Researcher: The target is an IclR family transcriptional regulator from Nonomuraea: MSEQNSADKLVGSDRVLAVLAELARHPDGIGLEEMARAVASPKPTVHRALAALRRAGFAAQHGHGRYVLGDEFLRMAFAHHEARPDHVRVMPVLKALCDRYGETAHYAVLDGPSVVYRSKLDPASGAVRLTSVVGGRNPAHCTAVGKVLLADALPTREAVEAWADGRTLERPTERSIGTVEELHAELTRIREQGYATDDQENEPGVNCVAVAAYLTSPTVPSGAISVSGLAYRTPLKRLIDDLPAIRAIVSGEEHS

The starting design is a 63-residue minibinder: SDSVKISEEDFHKMIDELEERERERGEATLEDAREIARKYGATDEDDVALFAAAAYYLFKNLN

Predicted starting complex, target first:
Amino acid sequence: MSEQNSADKLVGSDRVLAVLAELARHPDGIGLEEMARAVASPKPTVHRALAALRRAGFAAQHGHGRYVLGDEFLRMAFAHHEARPDHVRVMPVLKALCDRYGETAHYAVLDGPSVVYRSKLDPASGAVRLTSVVGGRNPAHCTAVGKVLLADALPTREAVEAWADGRTLERPTERSIGTVEELHAELTRIREQGYATDDQENEPGVNCVAVAAYLTSPTVPSGAISVSGLAYRTPLKRLIDDLPAIRAIVSGEEHS
Amino acid sequence: SDSVKISEEDFHKMIDELEERERERGEATLEDAREIARKYGATDEDDVALFAAAAYYLFKNLN
């Protein structure tokens, strides 16, 4: 430790983590001053965290004093993502769905009030890409992937009430579920029918159908798989009518 | 100062160990990530902080 360092000048892992997470939110870059505000930390502390990240290639500084995630971190993140067992197992499923419908396919897991998108495949040709990203989050109660997972996790009204824990259910659109009573009724229907839909409940103009995926247990979902498309070209009814094919693809049964 | 370079292979293993701890214990924490970083050769506290944060971030968001 140099004579210039004190306990107050060491960069802790929680600070490095906060700065790294904030860099990930700014693919076009973020300046030191804005970063310091975002992570609620003094500029010198943030600058030291950025310096540590830069030494490892986990952050880079580009023109006009902007910081981005560094190439070494991005390479490691991509390599890890491609090697994940869940990713390896679901990608053929996502490819089959994406090829069949010309729309985005996702694999997502439940994390408290949210879903986290773990794998994604966009159609190759000319399609407008959805705004979802791997590692991104959306509210579970208004996404097809979230609702199909909540239906398994929350079998009773009491479980739904406890899960909500006094929180206001966010309504990204006018179609979103906004109360415990509405959510419980929806989850009951999903358990009975075996799939969930998102009828523009999370984003205007976007429809989704989702079913549970059983990668490690025959009775406990590992996550959910969805087909998500633009409402104007892929009506929700088309996806619902094709559920037998979607289920066959997700379960690994050969077609048809 | 000289930094420890954790190889890509070892970094991947660090994240796998975080996942294993979560399966066994129901959670994995940033302190777990610090312990694992030391196991894989991070010796000074700046390197521990760096690699623990990076591994933990990927564990939480891309694993």

How does it sit?

Modeller: Every structure and binding effect here is computed, not measured. The binder's third helix lays Leu50, Ala53, Ala54, Tyr57 and Leu58 across a hydrophobic target surface that includes Val16, Leu17, Phe58 and Phe73. Its first helix meets target Arg75, Met76, Ala79 and His80, its second covers target Ser13, and its tail reaches target Arg84 and Arg118.

Researcher: That is our reference, and the first trial is Leu50Phe/Leu62Gln. Leu50 touches target Leu53, Ala56 and Phe58; Leu62 touches target Val134 and hydrogen-bonds through its backbone to Arg84. True or false: predicted binding weakens.

Modeller: True, greatly. No reliable pose emerges, so neither substitution can be singled out.

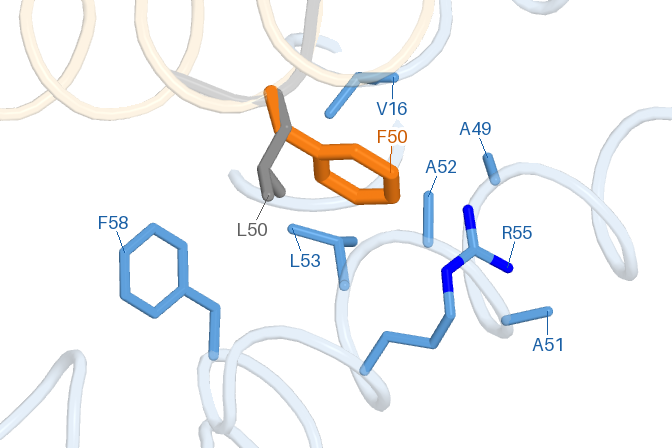
Leu50Phe overlaid on the earlier pose, with the old side chain gray, the new one orange, and target residues including Leu53 and Phe58 blue. Dashes in these pictures mark polar contacts in a single prediction; only those that persist from model to model count as bonds in the text.

Researcher: Arg34Glu reverses a second-helix charge, where arginine hydrogen-bonds to target Ser13. The predicted effect on binding?

Modeller: Positive, and large, so this becomes the reference. Glutamate keeps the same contacts, which leaves the gain unexplained. Possibly a negative charge suits the start of the target helix at Ser13.

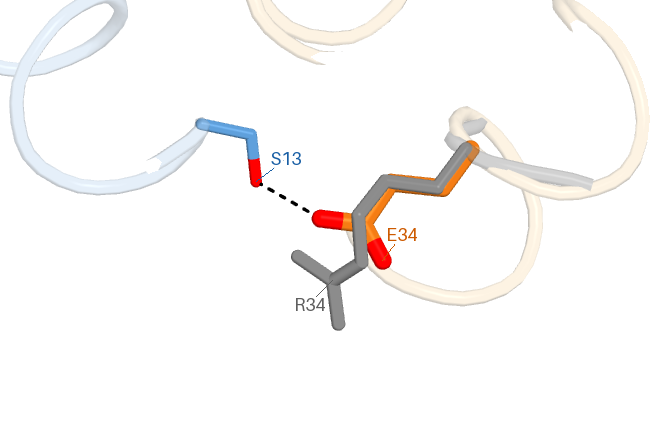
Arg34Glu beside target Ser13.

Researcher: Glu34Thr/Asn63Met replaces that glutamate and the terminal asparagine, which hydrogen-bonds to target Arg84 and, by its backbone, Arg118. Bad news for binding?

Modeller: Yes, predicted binding suffers. Thr34 only grazes target Ser13, and Met63 finds no lasting partner. Lost hydrogen bonds at either position could be responsible.

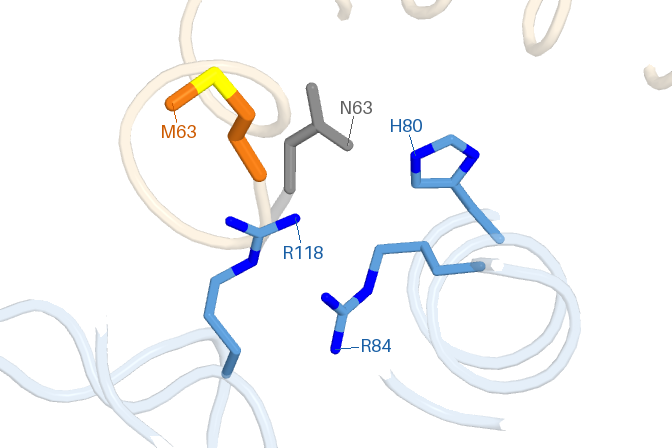
Asn63Met with target His80, Arg84 and Arg118.

Researcher: Leu50Ala trims the third-helix side chain resting on target Leu53, Ala56 and Phe58. True or false: it binds less tightly than the reference.

Modeller: False; it is predicted to bind far more tightly, and is carried forward. Ala50 still touches target Leu53 and Phe58. Binder Asp44 gains a salt bridge to target Arg55, while binder Asp46 and Asp47 reach target Ala52 and Arg55 respectively. The smaller side chain probably lets this end of the helix settle closer.

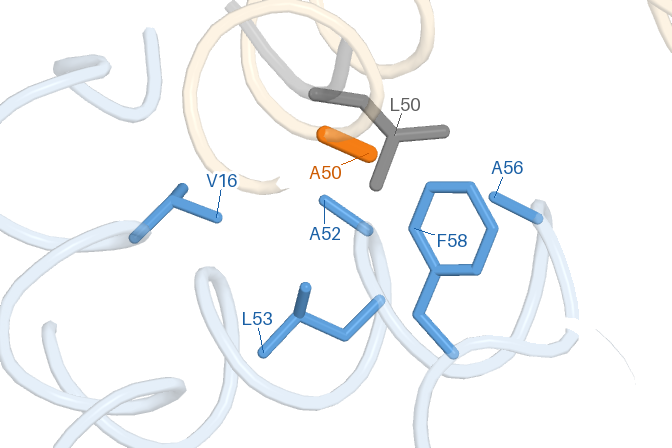
Leu50Ala among target Leu53, Ala56 and Phe58.

Researcher: Glu22Lys flips a first-helix charge that has no stable target contact. Its effect?

Modeller: Neutral, as modelled, so the reference stands. Lys22 finds no partner either, which probably explains the tolerance, although binder Asp46 gains a salt bridge to target Arg48.

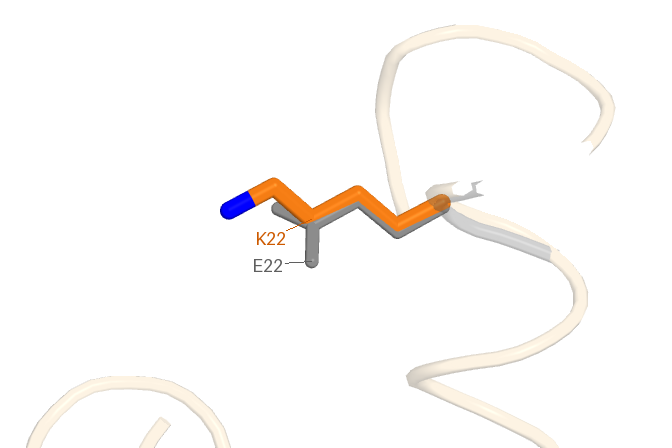
Glu22Lys, with no target residue near enough to draw.

Researcher: In His12Lys/Asn61Leu, the histidine lies against target Ala79 and His80, and the asparagine skims target Arg118. Does binding suffer?

Modeller: No, the prediction is about level, and neither is kept. Lys12 leaves the interface, while Leu61's backbone hydrogen-bonds to target Arg118. Target Arg55 trades its salt bridge with binder Asp44 for a backbone hydrogen bond with binder Val4. Gains and losses may cancel.

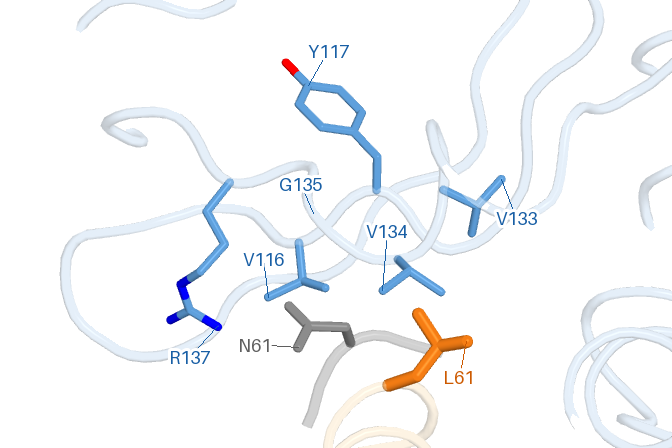
Asn61Leu with target Val116, Tyr117 and Val134.

Researcher: Glu8Ile removes a first-helix salt bridge to target Arg75, at a position that also touches Ala79. True or false: binding weakens.

Modeller: False; predicted binding is roughly equal, and Glu8 stays. Isoleucine only brushes target Arg75, Met76 and Ala79, suggesting that the salt bridge adds little.

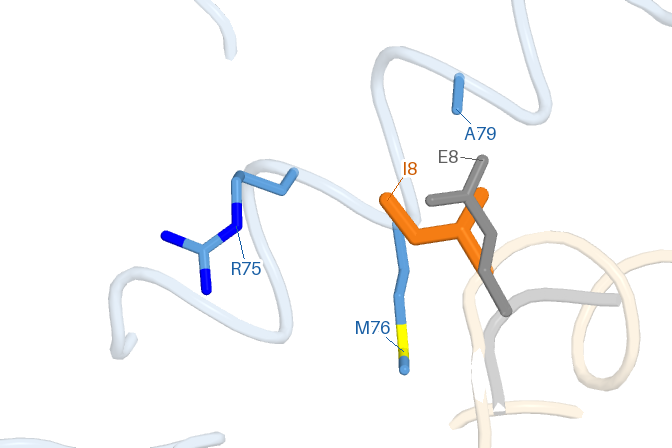
Glu8Ile facing target Arg75, Met76 and Ala79.

Researcher: Asp47Ala removes the third-helix carboxylate paired with target Arg55. What is the effect?

Modeller: Neutral in the prediction, and it isn't adopted. Ala47 loses touch with the target, as does binder His12. This salt bridge also seems dispensable, perhaps because water competes for the charges.

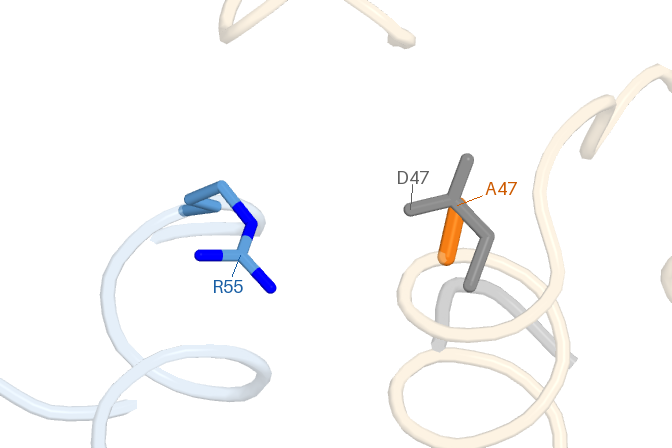
Asp47Ala near target Arg55.

Researcher: His12Ser/Ala49Asp changes the histidine on target Ala79 and His80, and a third-helix alanine on target Ser13. Is that bad news?

Modeller: No, good news: predicted binding rises, and both enter the reference. Ser12 hydrogen-bonds to target His80. Asp49 touches target Gly12, Ser13 and Val16 and hydrogen-bonds to Ser13's backbone. Aspartate often caps the free backbone amides at a helix's start, which may help here, but either substitution could supply the gain.

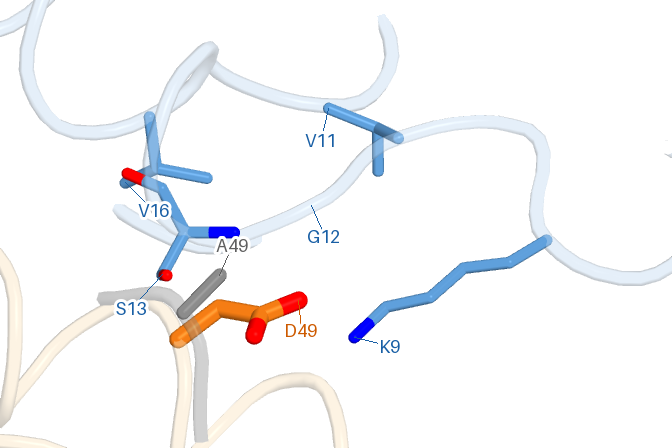
Ala49Asp with target Gly12, Ser13 and Val16.

Researcher: Take Phe51Leu/Leu62Trp. Phe51 rests on target Ala56 and Phe58, and Leu62's backbone now hydrogen-bonds to target Arg118. True or false: the variant binds less tightly.

Modeller: True, by prediction, so both are dropped. Leu51 retains only target Phe58, and Trp62 exchanges the hydrogen bond for contact with target Phe78. Reduced aromatic packing or a shifted tail could account for it.

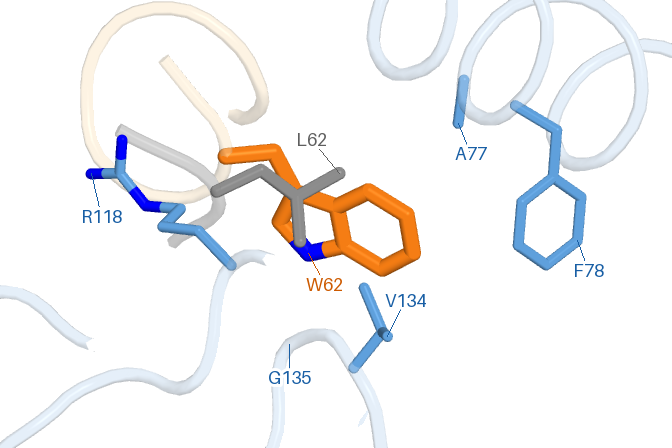
Leu62Trp with target Phe78, Arg118 and Val134.

Researcher: Ala50Tyr puts a ring where a methyl group touches target Phe58. In a word?

Modeller: Negative, with a large predicted loss. Tyr50 touches target Ala56 and Phe58, but binder Ser3, Asp46 and Asp49 lose contact with target Arg55, Ala52 and Val16 respectively. The ring probably props the surfaces apart, consistent with alanine also outranking leucine.

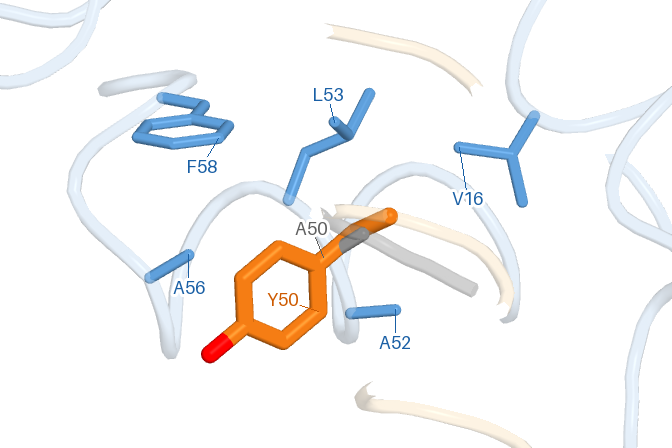
Ala50Tyr among target Ala52, Ala56 and Phe58.

Researcher: Glu34Trp/Tyr57Arg replaces the glutamate bonded to target Ser13 and the tyrosine spanning target Leu17, Leu20, Ala21 and Phe73. Bad news?

Modeller: Yes, predicted binding falls sharply, with no dependable pose to inspect. Burying arginine among hydrophobic residues could be costly, but so could giving up Glu34; this trial cannot separate them.

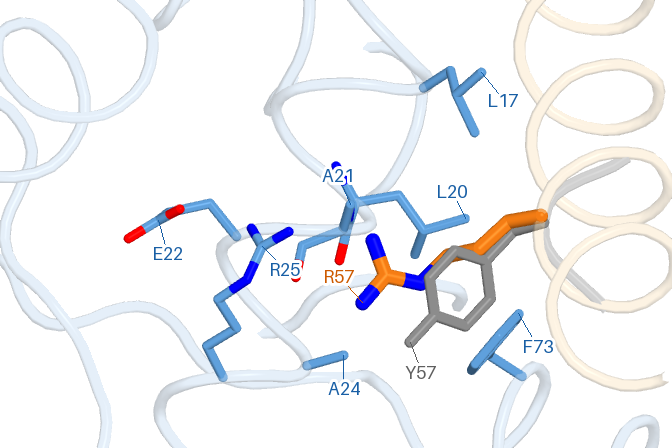
Tyr57Arg overlaid on the earlier pose, with target Leu17, Leu20, Ala21 and Phe73.

Researcher: Leu62Phe changes only the tail residue whose backbone bonds to target Arg118. True or false: binding drops.

Modeller: False; computed binding is about equal, so Leu62 remains. Phe62 touches target Val134, and its backbone bonds to target Arg84 instead. The tail seems to have comparable alternative placements.

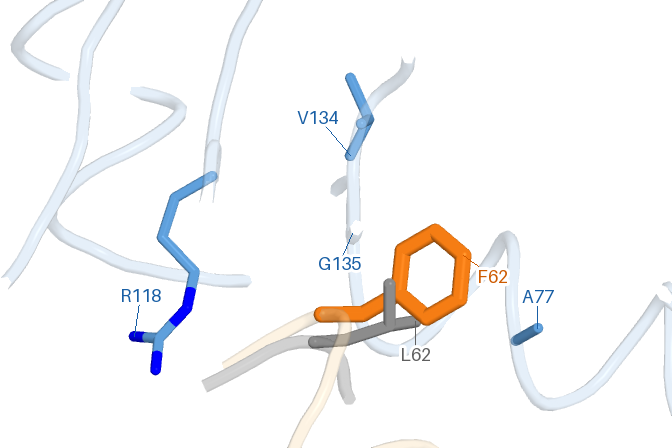
Leu62Phe with target Ala77, Arg118 and Val134.

Researcher: Leu58Trp enlarges the third-helix residue seated on target Phe73 and Ala77. What is the effect on binding?

Modeller: Strongly negative, as modelled. Trp58 keeps both contacts and adds a hydrogen bond to target Phe73's backbone, but binder Leu30 loses target Leu17. The bulky indole may shift the binder, costing more than a hydrogen bond repays.

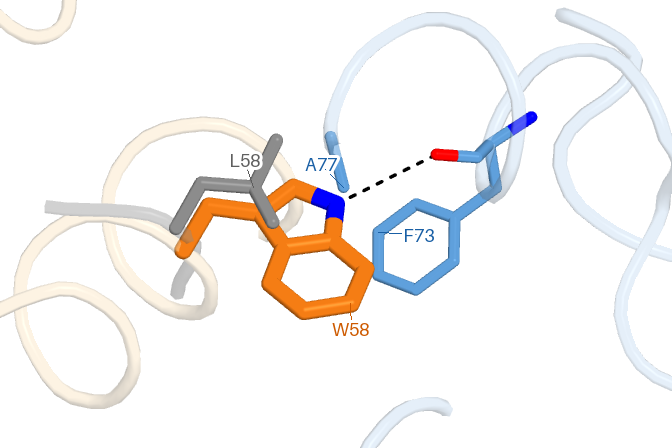
Leu58Trp against target Phe73 and Ala77.

Researcher: Glu8Ile/Leu58Tyr changes that leucine and the glutamate now resting on target Arg75 and Ala79. Does binding suffer?

Modeller: Yes, the predicted loss is large. Ile8 touches target Arg75, Met76 and Ala79. Tyr58 leaves target Phe73 and hydrogen-bonds to target His80 and the backbone of His81, while binder Ser12 loses His80. Since Glu8Ile alone is neutral on an earlier reference, bulk at position 58 is the likelier cause.

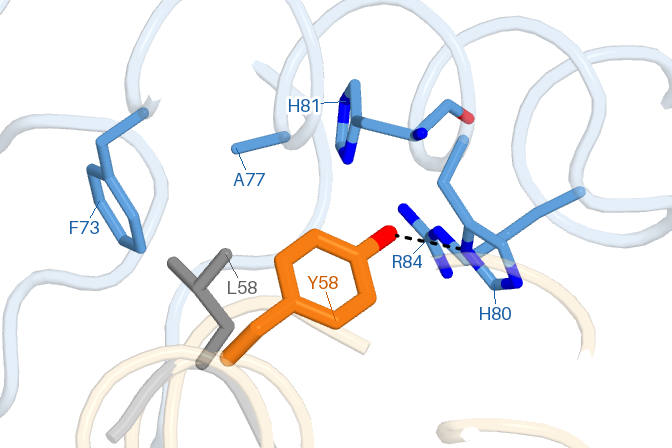
Leu58Tyr with target Phe73, Ala77, His80 and His81.

Researcher: Ile15Asn puts a polar amide where the first helix leans on target His80. True or false: it binds less tightly.

Modeller: True, far less tightly in the prediction. Asn15 still touches target His80, but binder Ser12 loses its hydrogen bond there, and binder Ser3 loses target Arg55. Isoleucine's hydrophobic bulk may hold this helix in position.

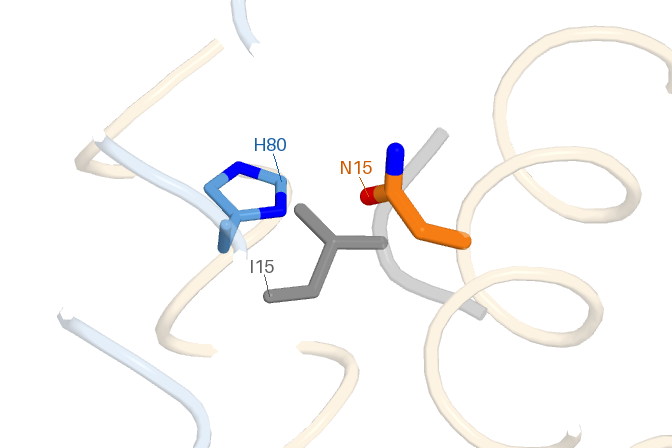
Ile15Asn beside target His80.

Researcher: Asp16Tyr changes the neighbouring residue, which only grazes target His80. In a word?

Modeller: Neutral for predicted binding, so the reference is unchanged. Tyr16 lies against target His80, and binder Phe51 reaches target Met76. Extra contact at this edge apparently adds little.

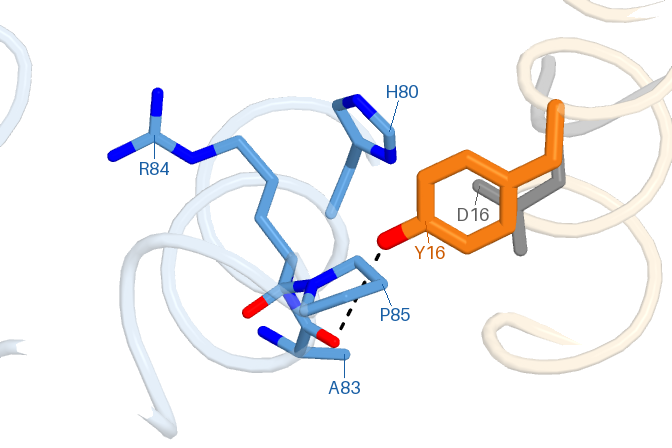
Asp16Tyr with target His80, Ala83 and Arg84.

Researcher: Which design ranks best overall?

Modeller: The one carrying His12Ser/Arg34Glu/Ala49Asp/Leu50Ala, predicted to bind far better than the start: SDSVKISEEDFSKMIDELEERERERGEATLEDAEEIARKYGATDEDDVDAFAAAAYYLFKNLN

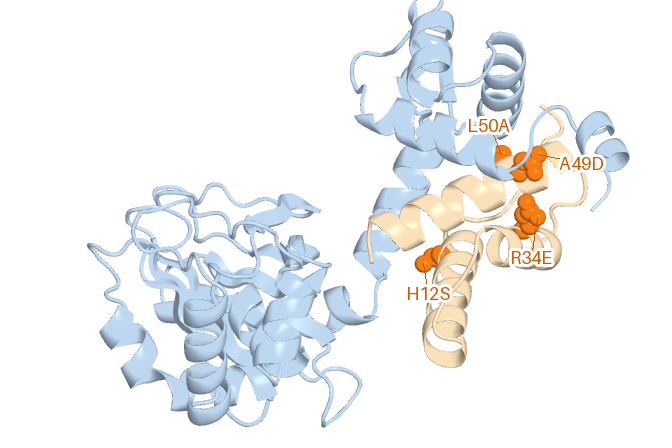
The whole final complex, with the target pale blue, the binder pale orange, and side chains differing from the start as orange spheres.

Researcher: What does this target want from a binder?

Modeller: The predictions favor a closely fitted third helix on the target's hydrophobic surface. Binder position 50 does best as alanine and position 58 as leucine. Binder Ala53, Ala54 and Tyr57 complete that face, although no trial isolates their contributions. On the first helix, they favor hydrophobic Ile15 against target His80.

Near target Ser13, they favor glutamate at binder position 34. Binder Asp49, at the same site, and Ser12, bonded to target His80, are supported only as a pair. Binder positions 8, 16, 22, 47 and 62 each tolerate the single substitution tried.

They argue against large aromatic rings at binder positions 50 and 58, and against asparagine at 15. An added contact or hydrogen bond is not expected to help if the side chain making it disturbs the surrounding fit.